The target was a bacterial DUF458 domain-containing protein.

Target sequence: MEAKESLTFKTAYGKKLEETELISEIKQFIAADEKFSYKVLVGTDSERHHEYVDFVSVIVVHRVGMGARYFWRRTLLKEKMEMQRRLWQEALDSLEVSRELLKLLVEIKDSFSFEMHIDVGKNGKSQTVMSEIANLVRGYGVAFKFKPDAYAASTIADRLI

Starting binder: MLEELKRIVREISEQYGASERTKNELYRLAEMMAPLIEEQPELYKVFVFTVKFIADLEEMQRQ

Predicted starting complex, target first:
């Protein structure tokens, strides 16, 4: 049973935002200066430690040419994960955040472009699956970028892990 | 496995009113992923979520 989880994220400085506050922050940032182009990015990175795995999902709202706002969420899992399973969990987390975020931002859908940053690793079957999903969703206005283009998510993860 | 994935596509497509083009794309995804899900069960969630995501995206584009 998949429960719908609220989008609870922190600002770059650690202030916790509940879902309503998160969406308000994003909408206000985009509305504040409508002459700019905006890009919304979602990515998830993970780092393995000897007893746990850190997953960090990041939402970046990029005012192209003029800075960005960053929001992040961290989940610690005390379990061993092989690399391929960990990469699928990263992709699933990004898809879940992206789906909920896009639904909540539907009123301003024409005010930004959207992309996901996904790491598919070196496994050929994983690359094929993700490429087919990427091609499919691209027809609906969602772009994919594959590593190493997930710089913003990696930067936040490095500072927290 | 393929029959279950097709059932999921059918149910979600009917719930969201997905176009015939979208349904056909989702059926193709099911055919591609079914044998892979048998090898890596974790992909089941990826499939189900992708179907829901595409249905939502198409619904959001309708005006």
């Amino acid at each position: 049973m998949e429960a719908k989880e609220s989008l609870t994220f922190k600002t770059a400085y650690g202030k916790k935002l509940e879902e309503t506050e998160l969406i308000s922050e994003i909408k206000q940032f985009i509305a504040a200066d409508e002459k700019f182009s905006y890009k919304v990015l979602v990515g998830t990175d993970s780092e393995r430690h000897h007893e746990y795995v850190d997953f960090v999902s990041v939402i970046v709202v990029h005012r192209v040419g003029m800075g960005a706002r960053y929001f992040w969420r961290r989940t610690l899992l005390k379990e061993k994960m092989e690399m391929q399973r960990r990469l699928w969990q990263e992709a699933l987390d990004s898809l879940e955040v992206s789906r909920e975020l896009l639904k909540l931002l539907v009123e301003i859908k024409d005010s930004f472009s959207f992309e996901m940053h996904i790491d598919v690793g070196k496994n050929g079957k994983s690359q094929t699956v993700m490429s087919e999903i990427a091609n499919l969703v691209r027809g609906y206005g969602v772009a994919f970028k594959f590593k190493p283009d997930a710089y913003a998510a990696s930067t936040i993860a490095d500072r927290l892990i | 496995m393929l029959e279950e994935l097709k059932r999921i596509v059918r149910e979600i497509s009917e719930q969201y009113g997905a176009s015939e083009r979208t349904k056909n794309e989702l059926y193709r995804l099911a055919e591609m992923m079914a044998p892979l899900i048998e090898e890596q069960p974790e992909l089941y969630k990826v499939f189900v979520f992708t179907v829901k995501f595409i249905a939502d995206l198409e619904e959001m584009q309708r005006q």

All structures and changes in binding described here were predicted by computer, not measured in experiments.

## Trial 1: Q40I, E42F, L57Y

Binder loop residue Q40 hydrogen-bonded to target W88. On helix 3, E42 grazed target R85, and L57 lay against target Y140 and V142. The variant ranked lower than the starting design.

F42 met target R85, W88, Q89 and L92, and Y57 added target L102. However, I40 made no lasting contact, and binder Q61 lost its hold on target Y140. These losses may have outweighed the added packing.

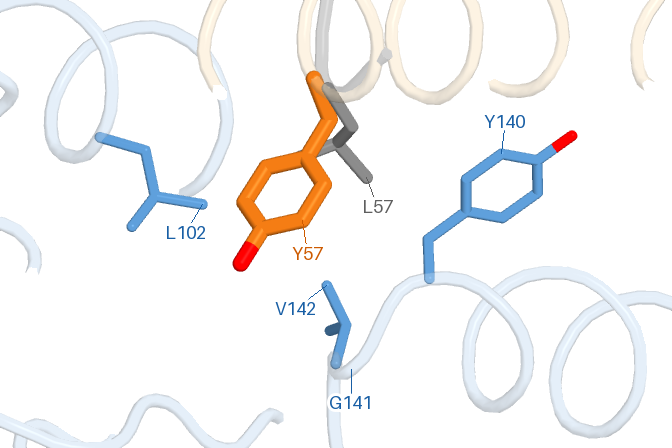
L57Y, with the old side chain gray, the new one orange, and target L102, Y140 and V142 blue. These views use one predicted model apiece and draw its polar contacts as dashes; the description keeps to bonds found in a majority of the models.

## Trial 2: Y16M, F53Y, I54A, D56K

Binder Y16, on helix 1, hydrogen-bonded to target R99. On helix 3, F53 nestled among target L95, S98, R99, L102 and M116; I54 touched target L136, V137 and Y140; and D56 formed salt bridges with target R99 and K103. Computed binding went down sharply.

The binder could not be placed reliably. A lysine facing two positive residues was a plausible cause, though it was not tested alone.

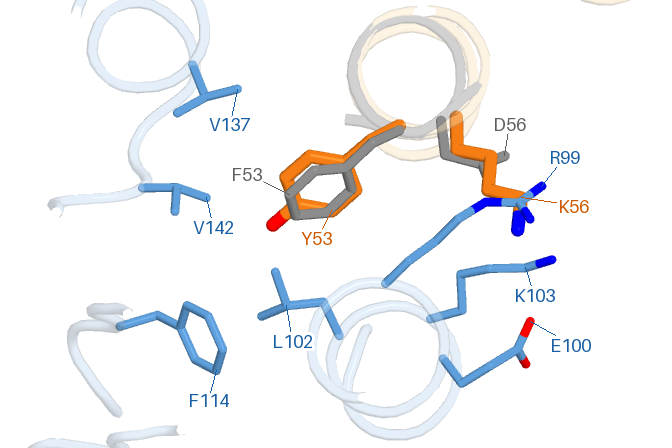
F53Y and D56K overlaid on the incumbent's pose, near target R99, L102 and K103.

## Trial 3: E25S, F49Q, T50Y, F53Y

Binder E25, on helix 2, touched target L136. On helix 3, F49 covered target L95, E96 and R99, T50 met target I133, and F53 sat by target L102. This combination scored far below the incumbent.

Y50 spread across several target residues, but Q49 touched only target L92, and Y53 kept only target L95 and R99. Adding polar groups to a largely nonpolar surface may have been costly.

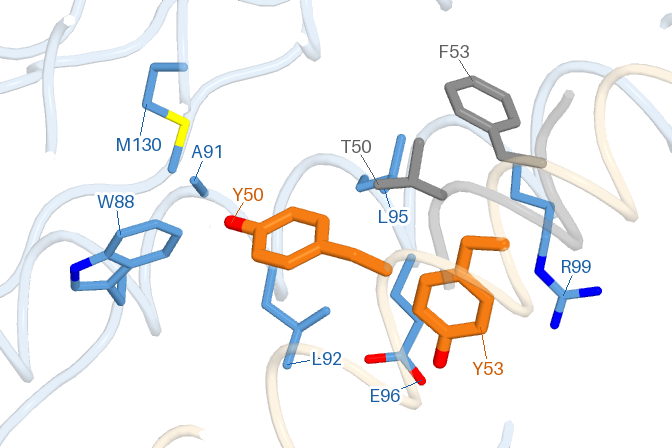
F53Y and T50Y with target W88, L92, L95 and R99.

## Trial 4: K45R, K52L, I54V

Along binder helix 3, K45 rested on target L92, K52 on target R99, and I54 on target L136, V137 and Y140. The variant came out ahead in the prediction and became the incumbent.

R45 added a salt bridge to target E96, while L52 stayed against target R99, presumably without lysine's repulsion. V54 released target V137, and binder F53 gained target V142. Better charge matching was a likely reason, but no change could be credited individually.

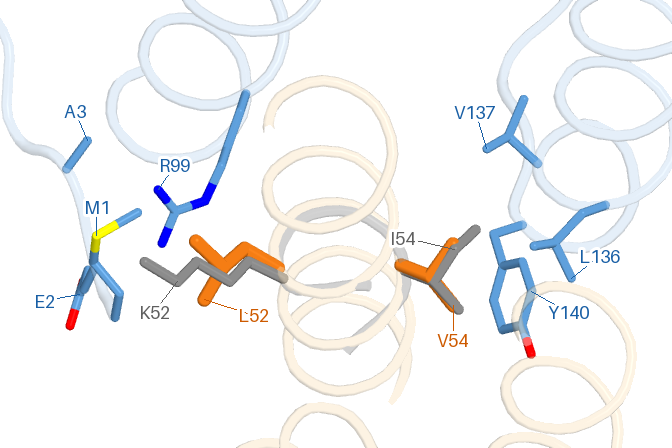
I54V and K52L with target R99, L136, V137 and Y140.

## Trial 5: E42Q

Binder E42 sat near the like charge of target E82. Swapping it for glutamine left computed binding about level, and the change was dropped.

Q42 leaned on target W88. Removing the charge was apparently not enough to matter.

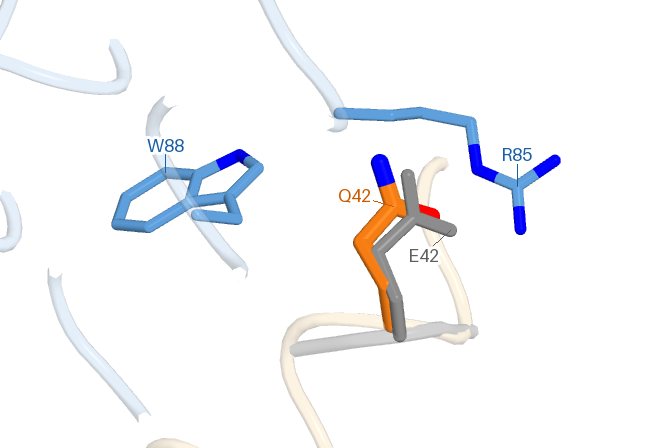
E42Q beside target R85 and W88.

## Trial 6: L36M, R45M, Q63L

Binder L36, on helix 2, touched target K125; R45 engaged target L92 and E96; and terminal Q63 brushed target V106 and K109. The variant ranked alongside the incumbent, which stayed.

M36 met target V129, and L63 made a backbone hydrogen bond to target K109. M45 kept target L92 without the salt bridge, suggesting that the bridge was dispensable or its loss was offset.

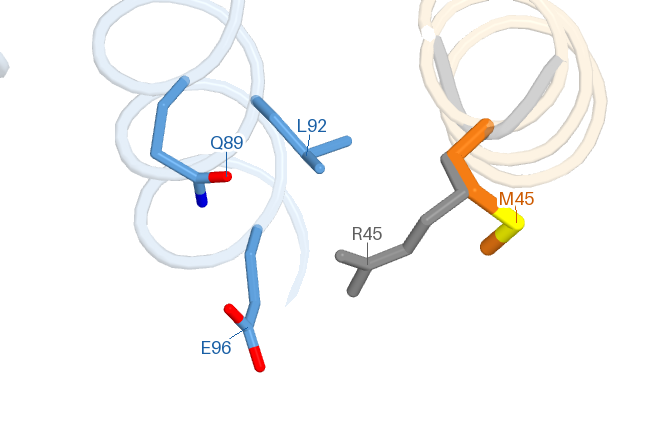
R45M with target Q89, L92 and E96.

## Trial 7: L52N

Binder L52 lay against target R99. With asparagine there, the design scored about the same, so leucine remained.

N52 only skimmed that arginine, which implied that close packing here contributed little.

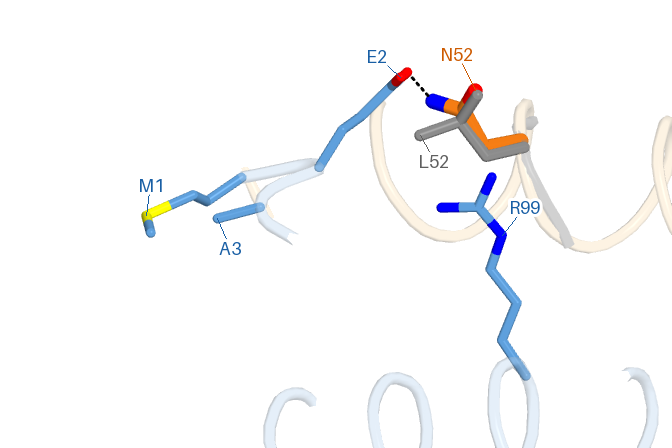
L52N near target R99 and the target's N-terminal residues.

## Trial 8: L36I, L43R, L57Q

Binder L36 touched target K125, L43 on helix 3 met target W88, and L57 covered target Y140 and V142. Replacing these leucines was predicted to destabilize the complex greatly.

The binder shifted. I36 met target S126 and V129, R43 reached target V120, S126 and M130, and Q57 kept only target Y140. Polar residues at two hydrophobic contact points probably undermined the original fit.

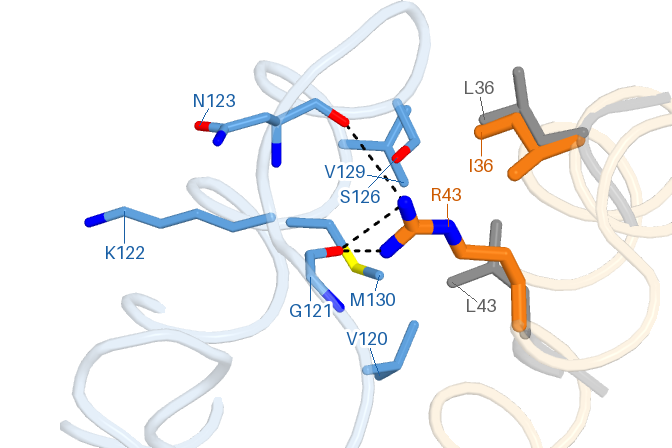
L43R and L36I near target V120, S126, V129 and M130, with the old binder overlaid on the new pose.

## Trial 9: Q40F, L52A, L57F, E58W

Binder Q40 bonded to target W88, L52 touched target R99, and both L57 and E58 contacted target Y140. The variant came out far behind in the prediction.

F40 lost the hydrogen bond, A52 hardly reached the target, F57 added target L102, and W58 stayed on target Y140. Two larger rings may have crowded that tyrosine, but the contacts did not explain so large a drop.

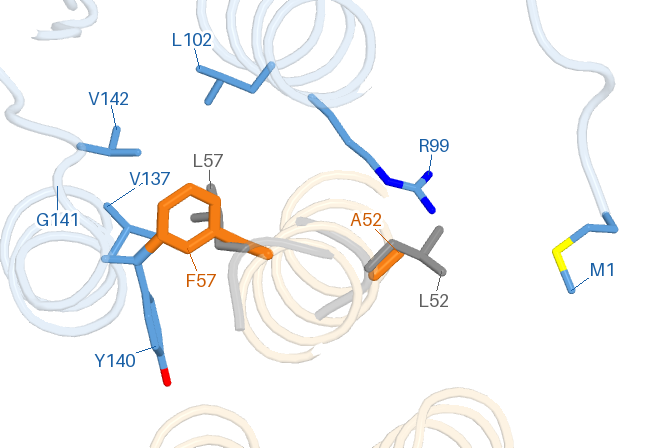
L57F and L52A with target R99, L102, Y140 and V142.

## Trial 10: L36A

Binder L36 rested against target K125. Computed binding went up with alanine in its place, and the change was carried forward.

A36 merely grazed target V129, while binder L29 gained contact with target L136. The smaller side chain may have let helix 2 settle more favorably.

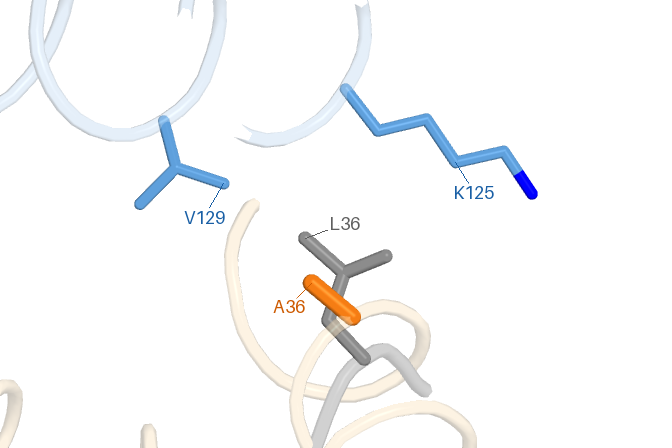
L36A beside target K125 and V129.

## Trial 11: R7E, E25K, A36L, F49M

Binder R7, on helix 1, had no stable target partner. E25 touched target L136, A36 brushed target V129, and F49 covered target L92 and E96. The prediction was essentially a tie, leaving the incumbent in place.

K25 kept target L136, M49 added target L95, and L36 returned to target K125 as binder L29 lost its new contact. The other changes may have offset the cost of restoring leucine.

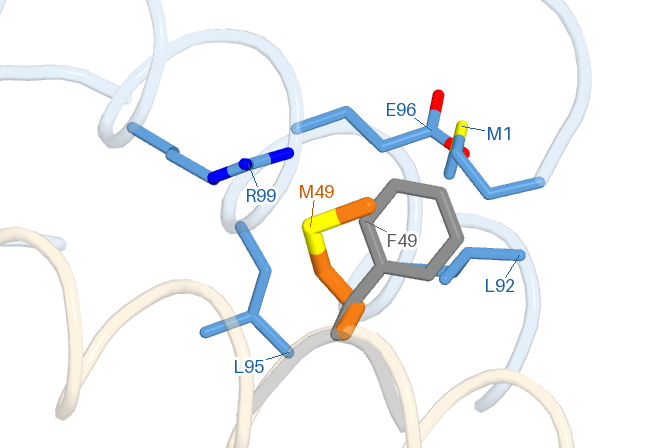
F49M with target L92, L95 and E96.

## Trial 12: M32V, V46I, V54R

Binder M32, on helix 2, spanned target V129 and E132. On helix 3, V46 lightly touched the patch around target W88, and V54 met target L136 and Y140. The variant scored below the incumbent.

I46 pressed on target W88 and L92, but V32 lost target V129. R54 hydrogen-bonded to target Y140 and the L136 backbone, while binder T22 and E25 lost their contacts with those residues. The long arginine may have displaced useful interactions.

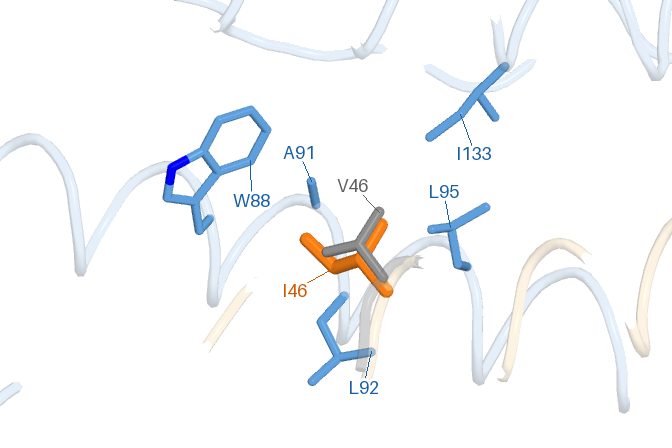
V46I among target W88, L92, L95 and I133.

## Trial 13: F49Y

Binder F49 lay across target L92 and E96. Tyrosine ranked about equally and was not adopted.

Y49 also reached target L95. The site seemed to tolerate a hydroxyl without rewarding it.

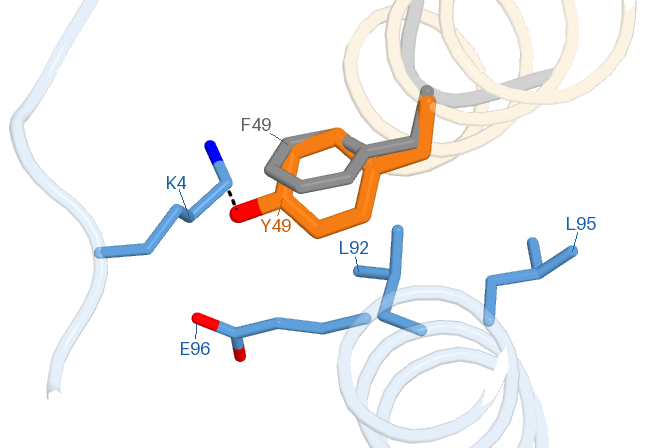
F49Y with target K4, L92, L95 and E96.

## Trial 14: L43I, F53L, D56W, L57V

Binder L43 touched target W88; F53 met target L95, S98, R99, L102 and V142; D56 paired with target R99 and K103; and L57 covered target Y140 and V142. The variant ranked far lower.

No dependable binding geometry emerged. As in trial 2, position 56 had lost its acid, a reasonable suspect, although the branched replacements at 43 and 57 could also have fitted poorly.

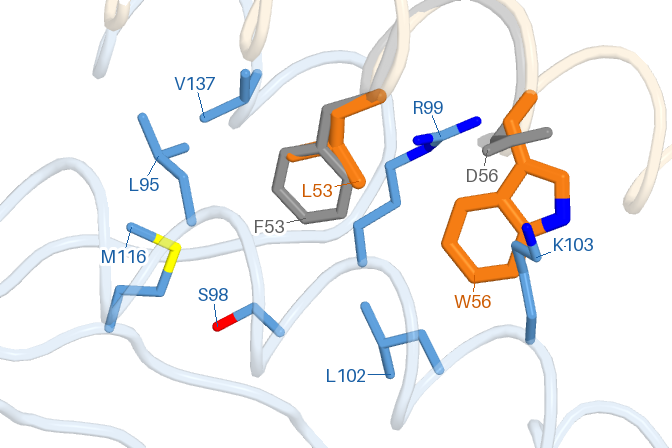
F53L and D56W overlaid on the incumbent's pose, near target R99, L102 and K103.

## Trial 15: M32Q, A36L, Q40E

Binder M32 contacted target V129 and E132, A36 grazed target V129, and Q40 bonded to target W88. Together, the changes were predicted to destabilize the complex.

E40 preserved its hydrogen bond, and Q32 gained one to target E132 but left target V129. Binder L29 again lost target L136. Poorer hydrophobic packing along helix 2 was a likely cause.

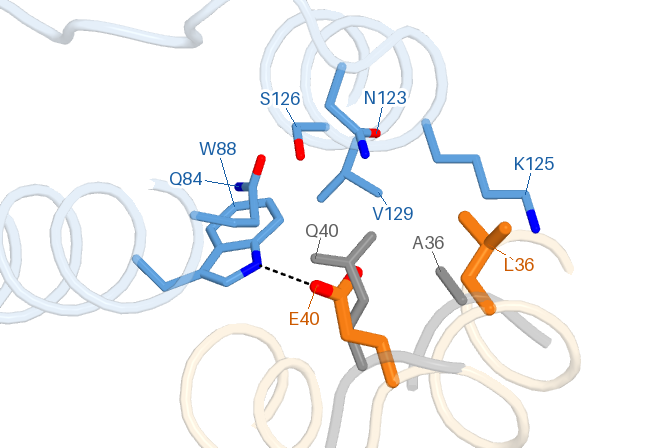
Q40E and A36L with target W88, K125 and V129.

## Trial 16: E25K, E42F, F53L, D56E

Binder E25 touched target L136, E42 leaned on target W88, F53 filled the site around target L95 and L102, and D56 paired with target R99 and K103. The variant scored above the incumbent and replaced it.

K25 added target Y140, F42 covered target R85, W88, Q89 and L92, L53 met target R99 and V137, and E56 kept both salt bridges. Broader packing plausibly outweighed the lost hydrogen bonds from binder Y16 and Q40. E42F and F53L had both appeared in losing combinations, so their companions evidently mattered.

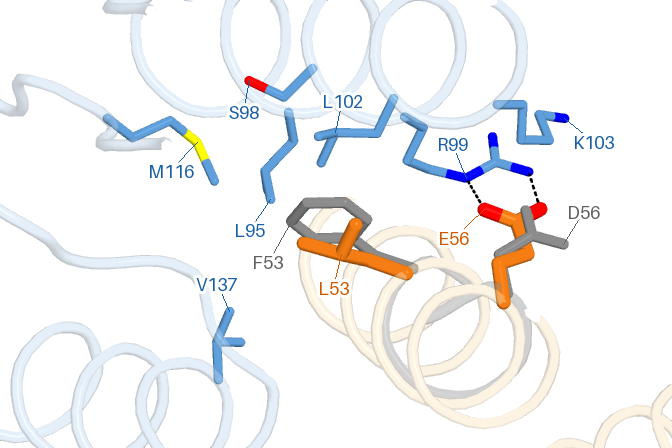
F53L and D56E with target R99, L102, K103 and V137.

## Trial 17: K25V

Binder K25 stretched across target L136 and Y140. Valine came out behind in the prediction, and lysine stayed.

V25 reached only target L136. Losing the tyrosine contact probably hurt, as may valine's weaker preference for helices.

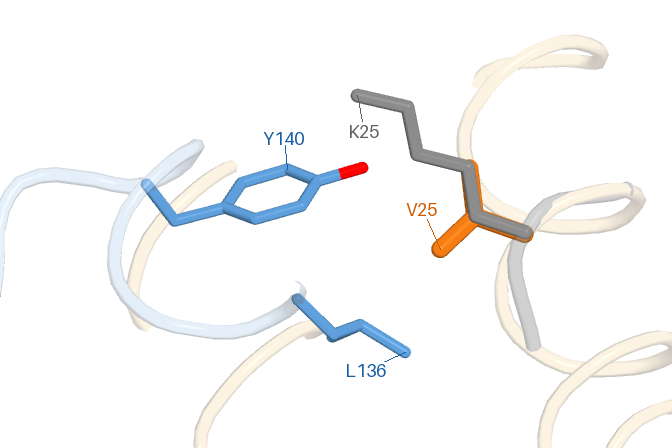
K25V beside target L136 and Y140.

## The resulting design

The best design came from trial 16 and ranked far higher than the start in the prediction. It carried E25K, L36A, E42F, K45R, K52L, F53L, I54V and D56E.

Final binder: MLEELKRIVREISEQYGASERTKNKLYRLAEMMAPAIEEQPFLYRVFVFTVLLVAELEEMQRQ

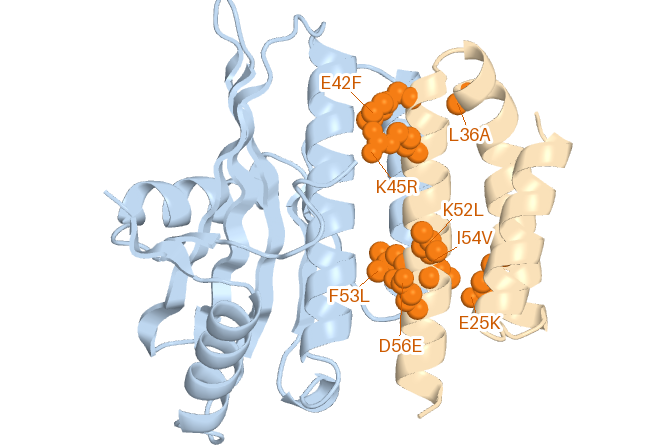
The final complex, with the target pale blue, the binder pale orange, and side chains that differ from the start as orange spheres.

## What the predictions favored

The predictions favored a largely hydrophobic face on binder helix 3. F42, L43 and V46 gathered around target W88, F49 covered target L92 and L95, and L53, V54 and L57 lined the patch from target L136 to V142. An acid at binder 56 complemented target R99 and K103. There was latitude for tyrosine at binder 49 and asparagine at 52.

On binder helix 2, single changes supported a small residue at 36 and lysine over valine at 25. Binder T22 and M32 kept their contacts with target Y140 and V129, respectively, and E39 paired with target K125.

The predictions disfavored combinations that removed the acid at binder 56, replaced L57, L43, Q40 or M32, or put tyrosine at 53 or alanine or arginine at 54, though none of these changes was isolated. Extra bulk was no dependable gain: the favored binder kept aliphatic side chains at 53, 54 and 57, beside an acid facing the target's positive pair.